Side-chain replacements in a minibinder against YbeY

Target, endoribonuclease YbeY from Rhodobacterales: MPDSADAPEEVPEFVDIVLEDDRWEDADLPAMAERAARAVGEWLGLDAFQVVVMGCDDARIAALNAEFRGKPKPTNVLSWPAVEFEAREPGAHPEPPGAEELGDIAISYDTCLREAEAQGKPFADHATHLLVHAMLHLAGYDHIDDEDAETMEDAERSILGKLGIPDPYLEHET

Starting binder, 68 residues: NFDFFDSLFELIMLIRKLIRFFRSKGMEEEAEKYERLSEKAKKANKEERKEIYRELMEVFEKYNLKPL

This is the structural model for those sequences.
Amino acid sequence: MPDSADAPEEVPEFVDIVLEDDRWEDADLPAMAERAARAVGEWLGLDAFQVVVMGCDDARIAALNAEFRGKPKPTNVLSWPAVEFEAREPGAHPEPPGAEELGDIAISYDTCLREAEAQGKPFADHATHLLVHAMLHLAGYDHIDDEDAETMEDAERSILGKLGIPDPYLEHET
Amino acid sequence: NFDFFDSLFELIMLIRKLIRFFRSKGMEEEAEKYERLSEKAKKANKEERKEIYRELMEVFEKYNLKPL
Repeated sequence: MPDSADAPEEVPEFVDIVLEDDRWEDADLPAMAERAARAVGEWLGLDAFQVVVMGCDDARIAALNAEFRGKPKPTNVLSWPAVEFEAREPGAHPEPPGAEELGDIAISYDTCLREAEAQGKPFADHATHLLVHAMLHLAGYDHIDDEDAETMEDAERSILGKLGIPDPYLEHET
Repeated sequence: NFDFFDSLFELIMLIRKLIRFFRSKGMEEEAEKYERLSEKAKKANKEERKEIYRELMEVFEKYNLKPL
């Protein structure tokens, strides 16, 4: 069997990690973010893209939220798209970004942990969902209009399903 | 109080904005310079990051770009 004629190296998906809280290193944020980025890129049909992901705590993300959103309180994620998005019909998918650089993400360990515990989810599953959610925002998805929210949630379900993560919008009964 | 100048994340955000700007102008050598600066910033101490920030602000001013 030939063992050196295999397919080329995987298409690179560049996640640039900034660790500002050691708990994100323990949770292996780099691997988590790489898996999320790969799944989102495959969903969007992108050959490659670059995103910055910073793992932090509540105090740090509250400062960013105050600076960039005027809301001095913690949140789970903040995202900064690299490009502006054109208006589109409600419920339509955004056009895939033409630029390789999508933007930047900050994610709070403390808020992620509280939400995961409150919802009875593994921390890694919830954090991965938040990263996918933020990356879709970087790609132009939003959830202001109900139809846009449904489109975004459907994309999230599809992407997370490929990662083996249960649908975050449903509870299972025995 | 939070000091914006010392934060690695914000510094990386600024550098990435410049990389994107230079690539949009076909200035690949400049973009690669700032790719290298991004890696340098990750290893920089607090004072070195402040110097990098000052350099970036001069570049943003030169090209009439808004920072963050």

The target site spans strand residues (D16, V18, V52, M54, W80, G103 to A106), a helical flank (R60, L64, E67, F68) and loops carrying E20, Q50, A82, E100 and E101. The binder meets it mainly through helix 1, with helix 2 alongside. Every structure and binding effect here is predicted by computation, not measured. Each variant is built on and compared with the current lead, initially the starting binder.

Variant R16T is predicted to be a severely compromised binder. In helix 1, R16 lies against target Q50 and V52 and forms a salt bridge with E101. Threonine has neither the reach nor the charge for this, but the variant yields no reliable bound structure, so the cause remains uncertain.

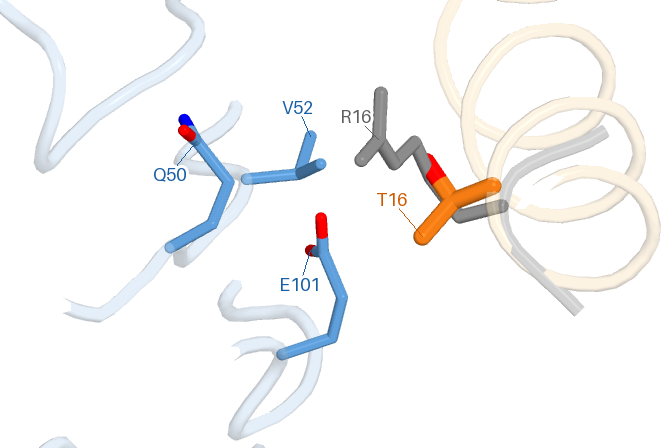
R16T beside target Q50, V52 and E101, with the old side chain gray, the new one orange and target residues blue. Here and below, any dashes link polar atoms that lie close in one sampled model; only those that persist from model to model count as bonds in the text.

Within the binder, S7Y increases predicted affinity. The loop serine hydrogen-bonds to target R60, whereas tyrosine rests against that arginine, and binder F2 gains contact with target E67. A broad ring probably covers the long arginine side chain better than a small hydroxyl can. This variant becomes the current lead.

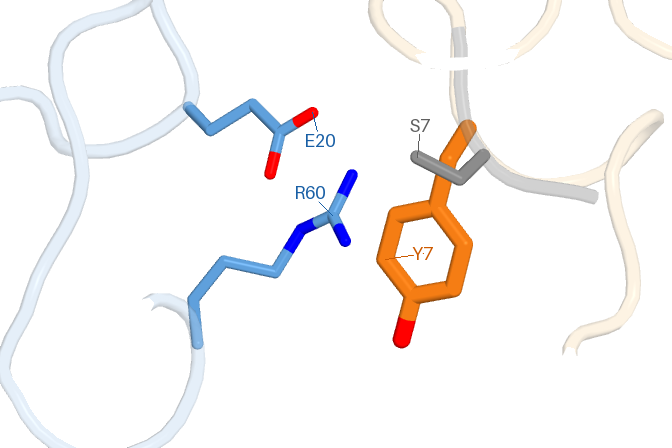
S7Y with target E20 and R60.

With E39W in place, the modelled binder holds the target about as before. The helix 2 glutamate sits near the like charge of target D16, and tryptophan removes that pairing without finding a lasting contact. Binder R16 gains a hydrogen bond to target Q50, while binder F2 leaves target E67. Any repulsion relieved seems minor or offset, and E39 stays.

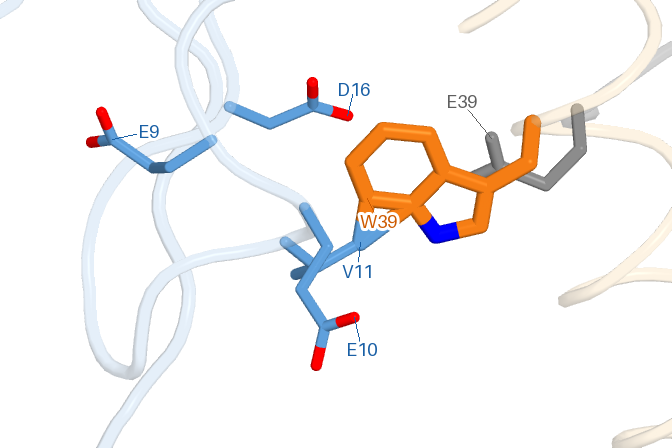
E39W with target E9, E10, V11 and D16.

If F2I and Y7E are made together, binding is expected to be poorer. In the binder's opening loop, I2 gives up the phenylalanine's contacts with target L64 and E67, and E7 only grazes target R60 despite its complementary charge. Losing aromatic cover on this flank is a plausible cause, though the two effects cannot be separated. Neither replacement is kept.

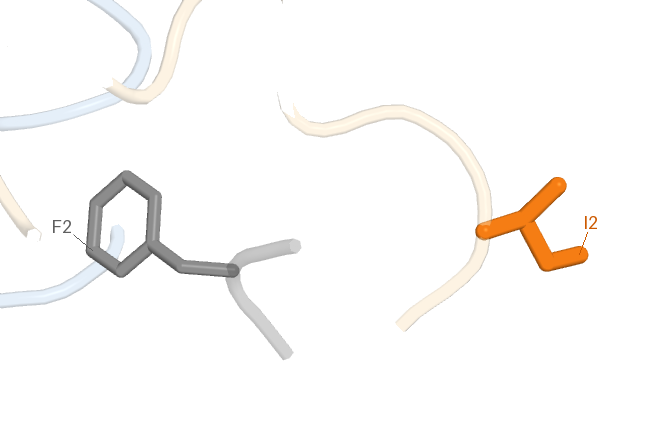
F2I, with the old binder laid onto the new pose and no target residue close enough to draw.

Variant L68V behaves in the prediction as a binder equivalent to the current lead. Both leucine and valine at the binder's C terminus lie against target F68, so the smaller hydrophobic group appears sufficient. Leucine stays.

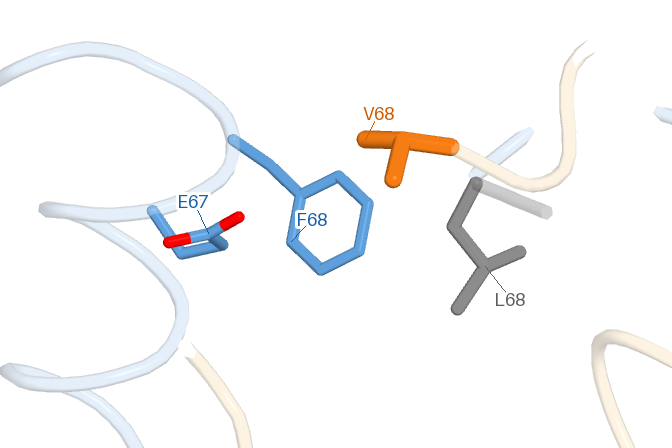
L68V with target E67 and F68.

The R20M replacement decreases computed affinity. In helix 1, arginine touches target A82 and E101 and pairs with the latter's charge, while methionine retains only A82. Binder R16 also shifts, leaving target V52 and bridging to D104. Removing a positive charge beside an acidic loop is the likely cost, and R20 is retained.

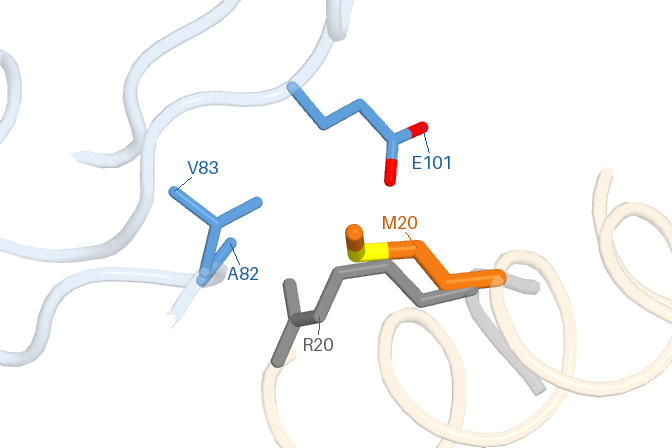
R20M with target A82, V83 and E101.

Once I12L, E35R and S38K are introduced, the binder is predicted to bind more tightly. In helix 1, L12 keeps the isoleucine's contact with target V52. In helix 2, R35 removes a negative charge near target E101 without making a stable contact itself. Where S38 only brushes target D16, K38 forms salt bridges with D16 and E101 and a hydrogen bond to Q50.

Binder R16 meanwhile moves from target V52 to the G103 backbone and D104, binder R20 loses its bridge to target E101, and binder F2 leaves target E67. A better charge match with this acidic edge is a reasonable explanation, but no single replacement can take the credit. All three enter the current lead.

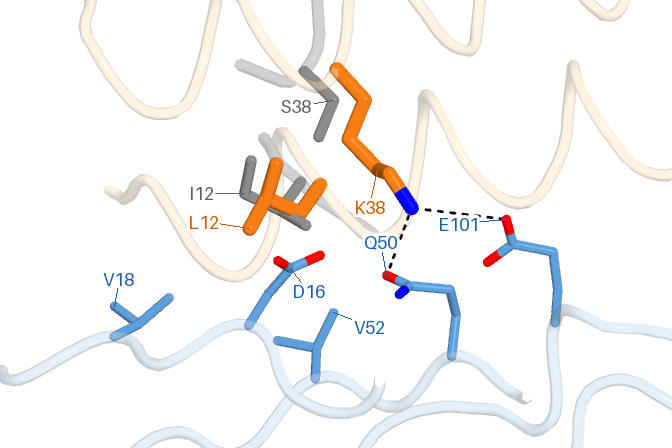
S38K and I12L with target D16, V18, Q50, V52 and E101.

If R16G is made, predicted binding is comparable. The arginine's salt bridges to target E101 and D104 and its hydrogen bond to the G103 backbone disappear, leaving glycine in marginal contact with E101. The contacts do not explain this tolerance, given the result for R16T. Binder K38 may now secure this edge, but both the background and the substituted residue differ between the two variants. R16 stays.

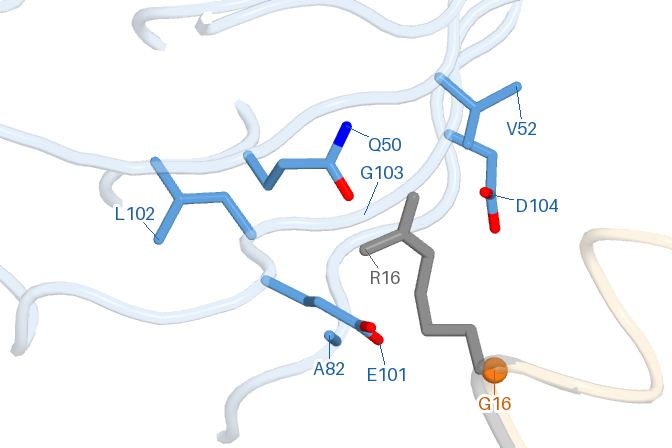
R16G with target Q50, V52, A82 and E101 to D104.

Variant F5H is modelled as roughly the equal of the current lead. Neither ring at this loop position engages the target consistently. Binder F2 picks up target L64 and E67, and binder R16 picks up target A82, with no evident benefit. F5 is retained.

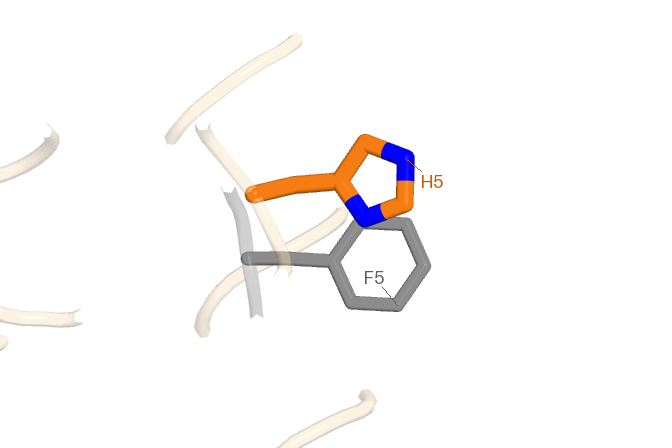
F5H, with no target residue near enough to draw.

The D6V replacement raises predicted affinity. Neither side chain at this loop position makes a persistent target contact, and the only noted difference is that binder E39 no longer sits close to target D16. The contacts offer little explanation, although shedding negative charge may help against an acidic target. V6 joins the current lead.

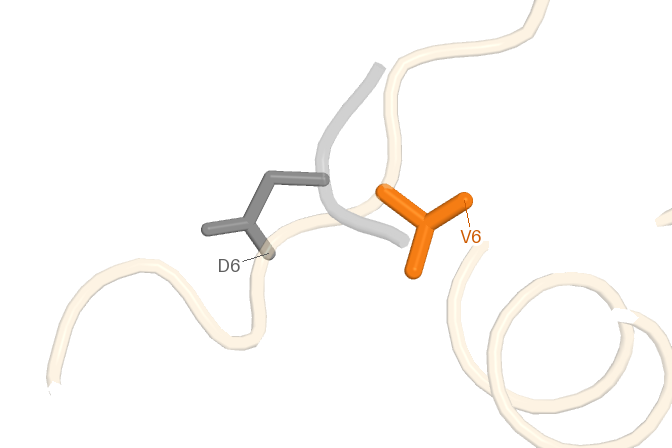
D6V, with no target residue within drawing range.

With F9S, K42L and A44V in place, the binder is predicted to bind far more loosely. In the current lead, F9 of helix 1 nestles among target V52, M54, L64, W80, D104, I105 and A106. K42 of helix 2 forms a salt bridge with target D16, and loop residue A44 has no regular contact. No dependable complex emerges for the variant. Serine would leave a largely hydrophobic pocket unfilled and leucine cannot pair with aspartate, so either could contribute. The set is discarded.

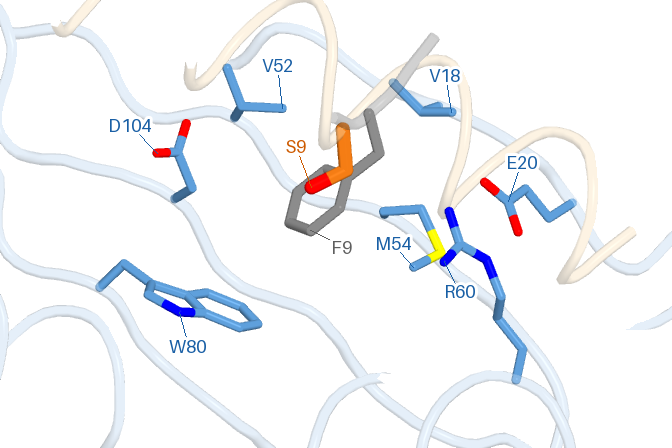
F9S, laid onto the earlier design's pose, with target V18, E20, V52, M54, R60, W80 and D104.

If E10L, R20K and A44L are combined, binding is expected to be much poorer. In helix 1, L10 loses the glutamate's salt bridge to target R60, along with its proximity to acidic E20 and E67. K20 trades the arginine's hydrogen bond to the target A82 backbone for packing on A82 and a salt bridge with E84. Position 44 still makes no stable contact. Binder Y7 also leaves target E20, and binder F9 leaves target L64. Loosening around R60 and the pocket may outweigh the new bridge, but no replacement is isolated, and none is kept.

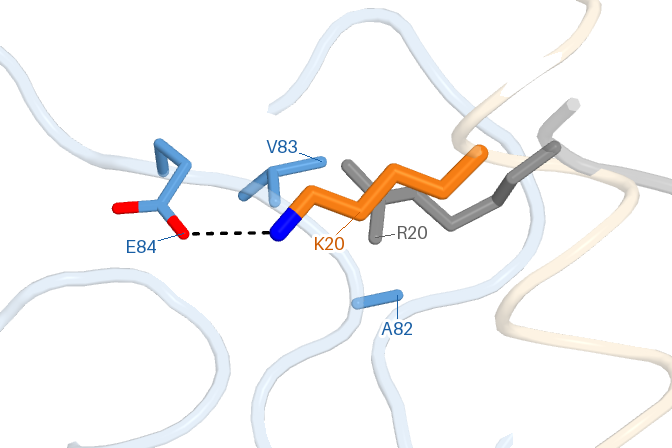
R20K with target A82, V83 and E84.

Variant F9I is computed to be a greatly weakened binder, with no trustworthy bound structure. Isoleucine is hydrophobic, but shorter and branched near the backbone. It probably cannot fill the space that the flat ring occupies among target V52, M54 and W80. F9 stays.

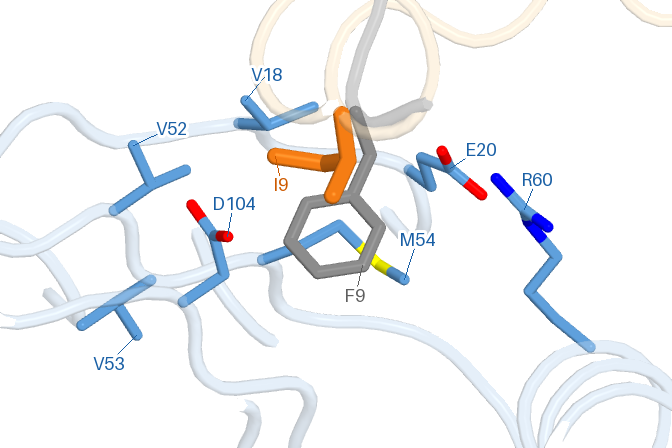
F9I, laid onto the earlier design's pose, with target V18, E20, V52, V53, M54, R60 and D104.

Together, S24E and E32N increase predicted affinity. Position 24 in helix 1 and position 32 in helix 2 have no sustained target contact before or after, so the interface does not account for the gain. An effect on the binder's own fold is possible. Both pass into the current lead.

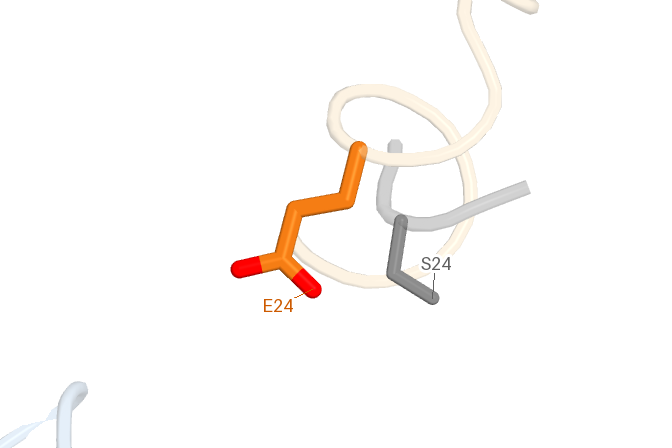
S24E, with no target residue close enough to show.

Once F9Y is made, the modelled binder binds far more loosely, and its placement on the target becomes uncertain. Tyrosine keeps the ring but adds a hydroxyl, which may be too large or too polar for the pocket lined by target M54, L64 and W80. With serine and isoleucine, this suggests a requirement for both shape and nonpolar character. F9 is retained.

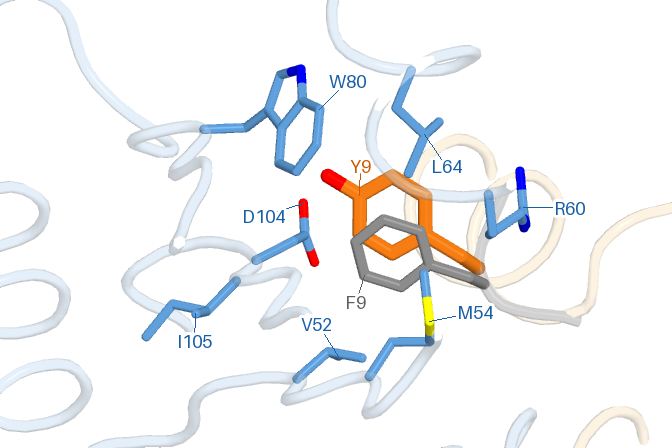
F9Y, laid onto the earlier design's pose, with target V52, M54, R60, L64, W80, D104 and I105.

If R16Y and L68N are made, predicted binding is poorer. Y16 gives up the arginine's salt bridge with target D104, instead hydrogen-bonding to target D16 and Q50 and lying against V52 and E101. Polar N68 scarcely reaches target F68, which binder M13 also leaves, and binder K42 loses its packing against target D16. Since glycine is tolerated at position 16, the lost bridge alone is an unlikely cause. Crowding by tyrosine or reduced cover of target F68 could be responsible. Neither is carried forward.

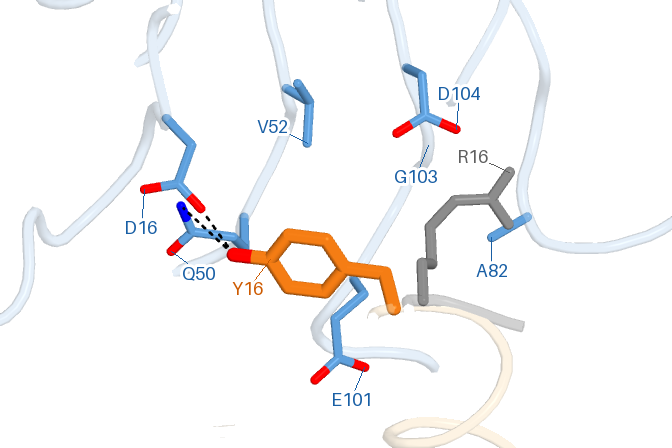
R16Y with target D16, Q50, V52, A82, E101, G103 and D104.

Variant K42Y is predicted to be a badly compromised binder. Tyrosine still rests against target D16, but the lysine's salt bridge is gone. Touching this aspartate appears to be no substitute for pairing with its charge, a reading consistent with the earlier variant containing K42L. K42 stays.

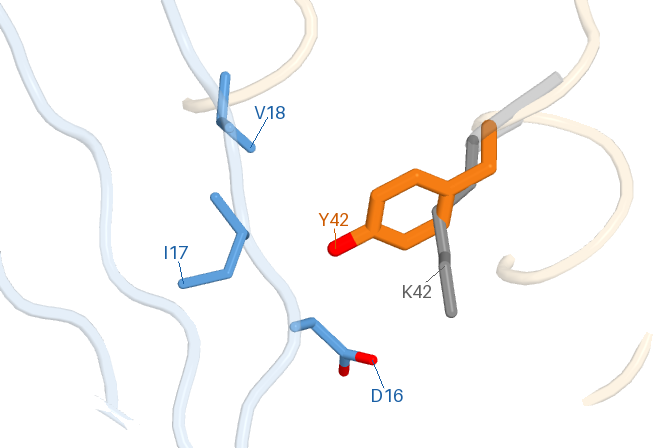
K42Y with target D16, I17 and V18.

The best design carries D6V, S7Y, I12L, S24E, E32N, E35R and S38K. It is predicted to bind far better than the starting binder, with a confidently modelled interface.

Final binder: NFDFFVYLFELLMLIRKLIRFFREKGMEEEANKYRRLKEKAKKANKEERKEIYRELMEVFEKYNLKPL

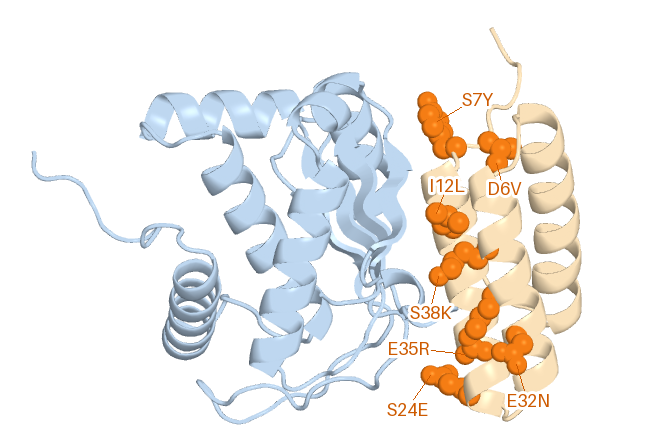
The final complex, with the target pale blue, the binder pale orange and side chains that differ from the start as orange spheres.

The predictions favor phenylalanine at binder position 9, in the pocket around target V52, M54 and W80, and disfavor smaller, branched or hydroxyl-bearing substitutes. Around it, hydrophobic binder residues L8, L12 and M13 cover target V18, V52 and W80, while leucine or valine at position 68 meets target F68. Target R60 is best served here by an aromatic ring at position 7 and a salt bridge from E10, though E10 is never tested alone.

Along the acidic edge, the predictions favor positive side chains. In the final model, binder K42 and K38 pair with target D16, binder R23 and R35 pair with target E100, and binder R20 lies on the A82 loop. Neutral replacements at 42 and 20 are the ones to avoid. Binder R16 reaches target D104, but its importance seems to depend on context. Away from the interface, V6 and the E24 and N32 pair are also favored, for reasons the contacts leave open.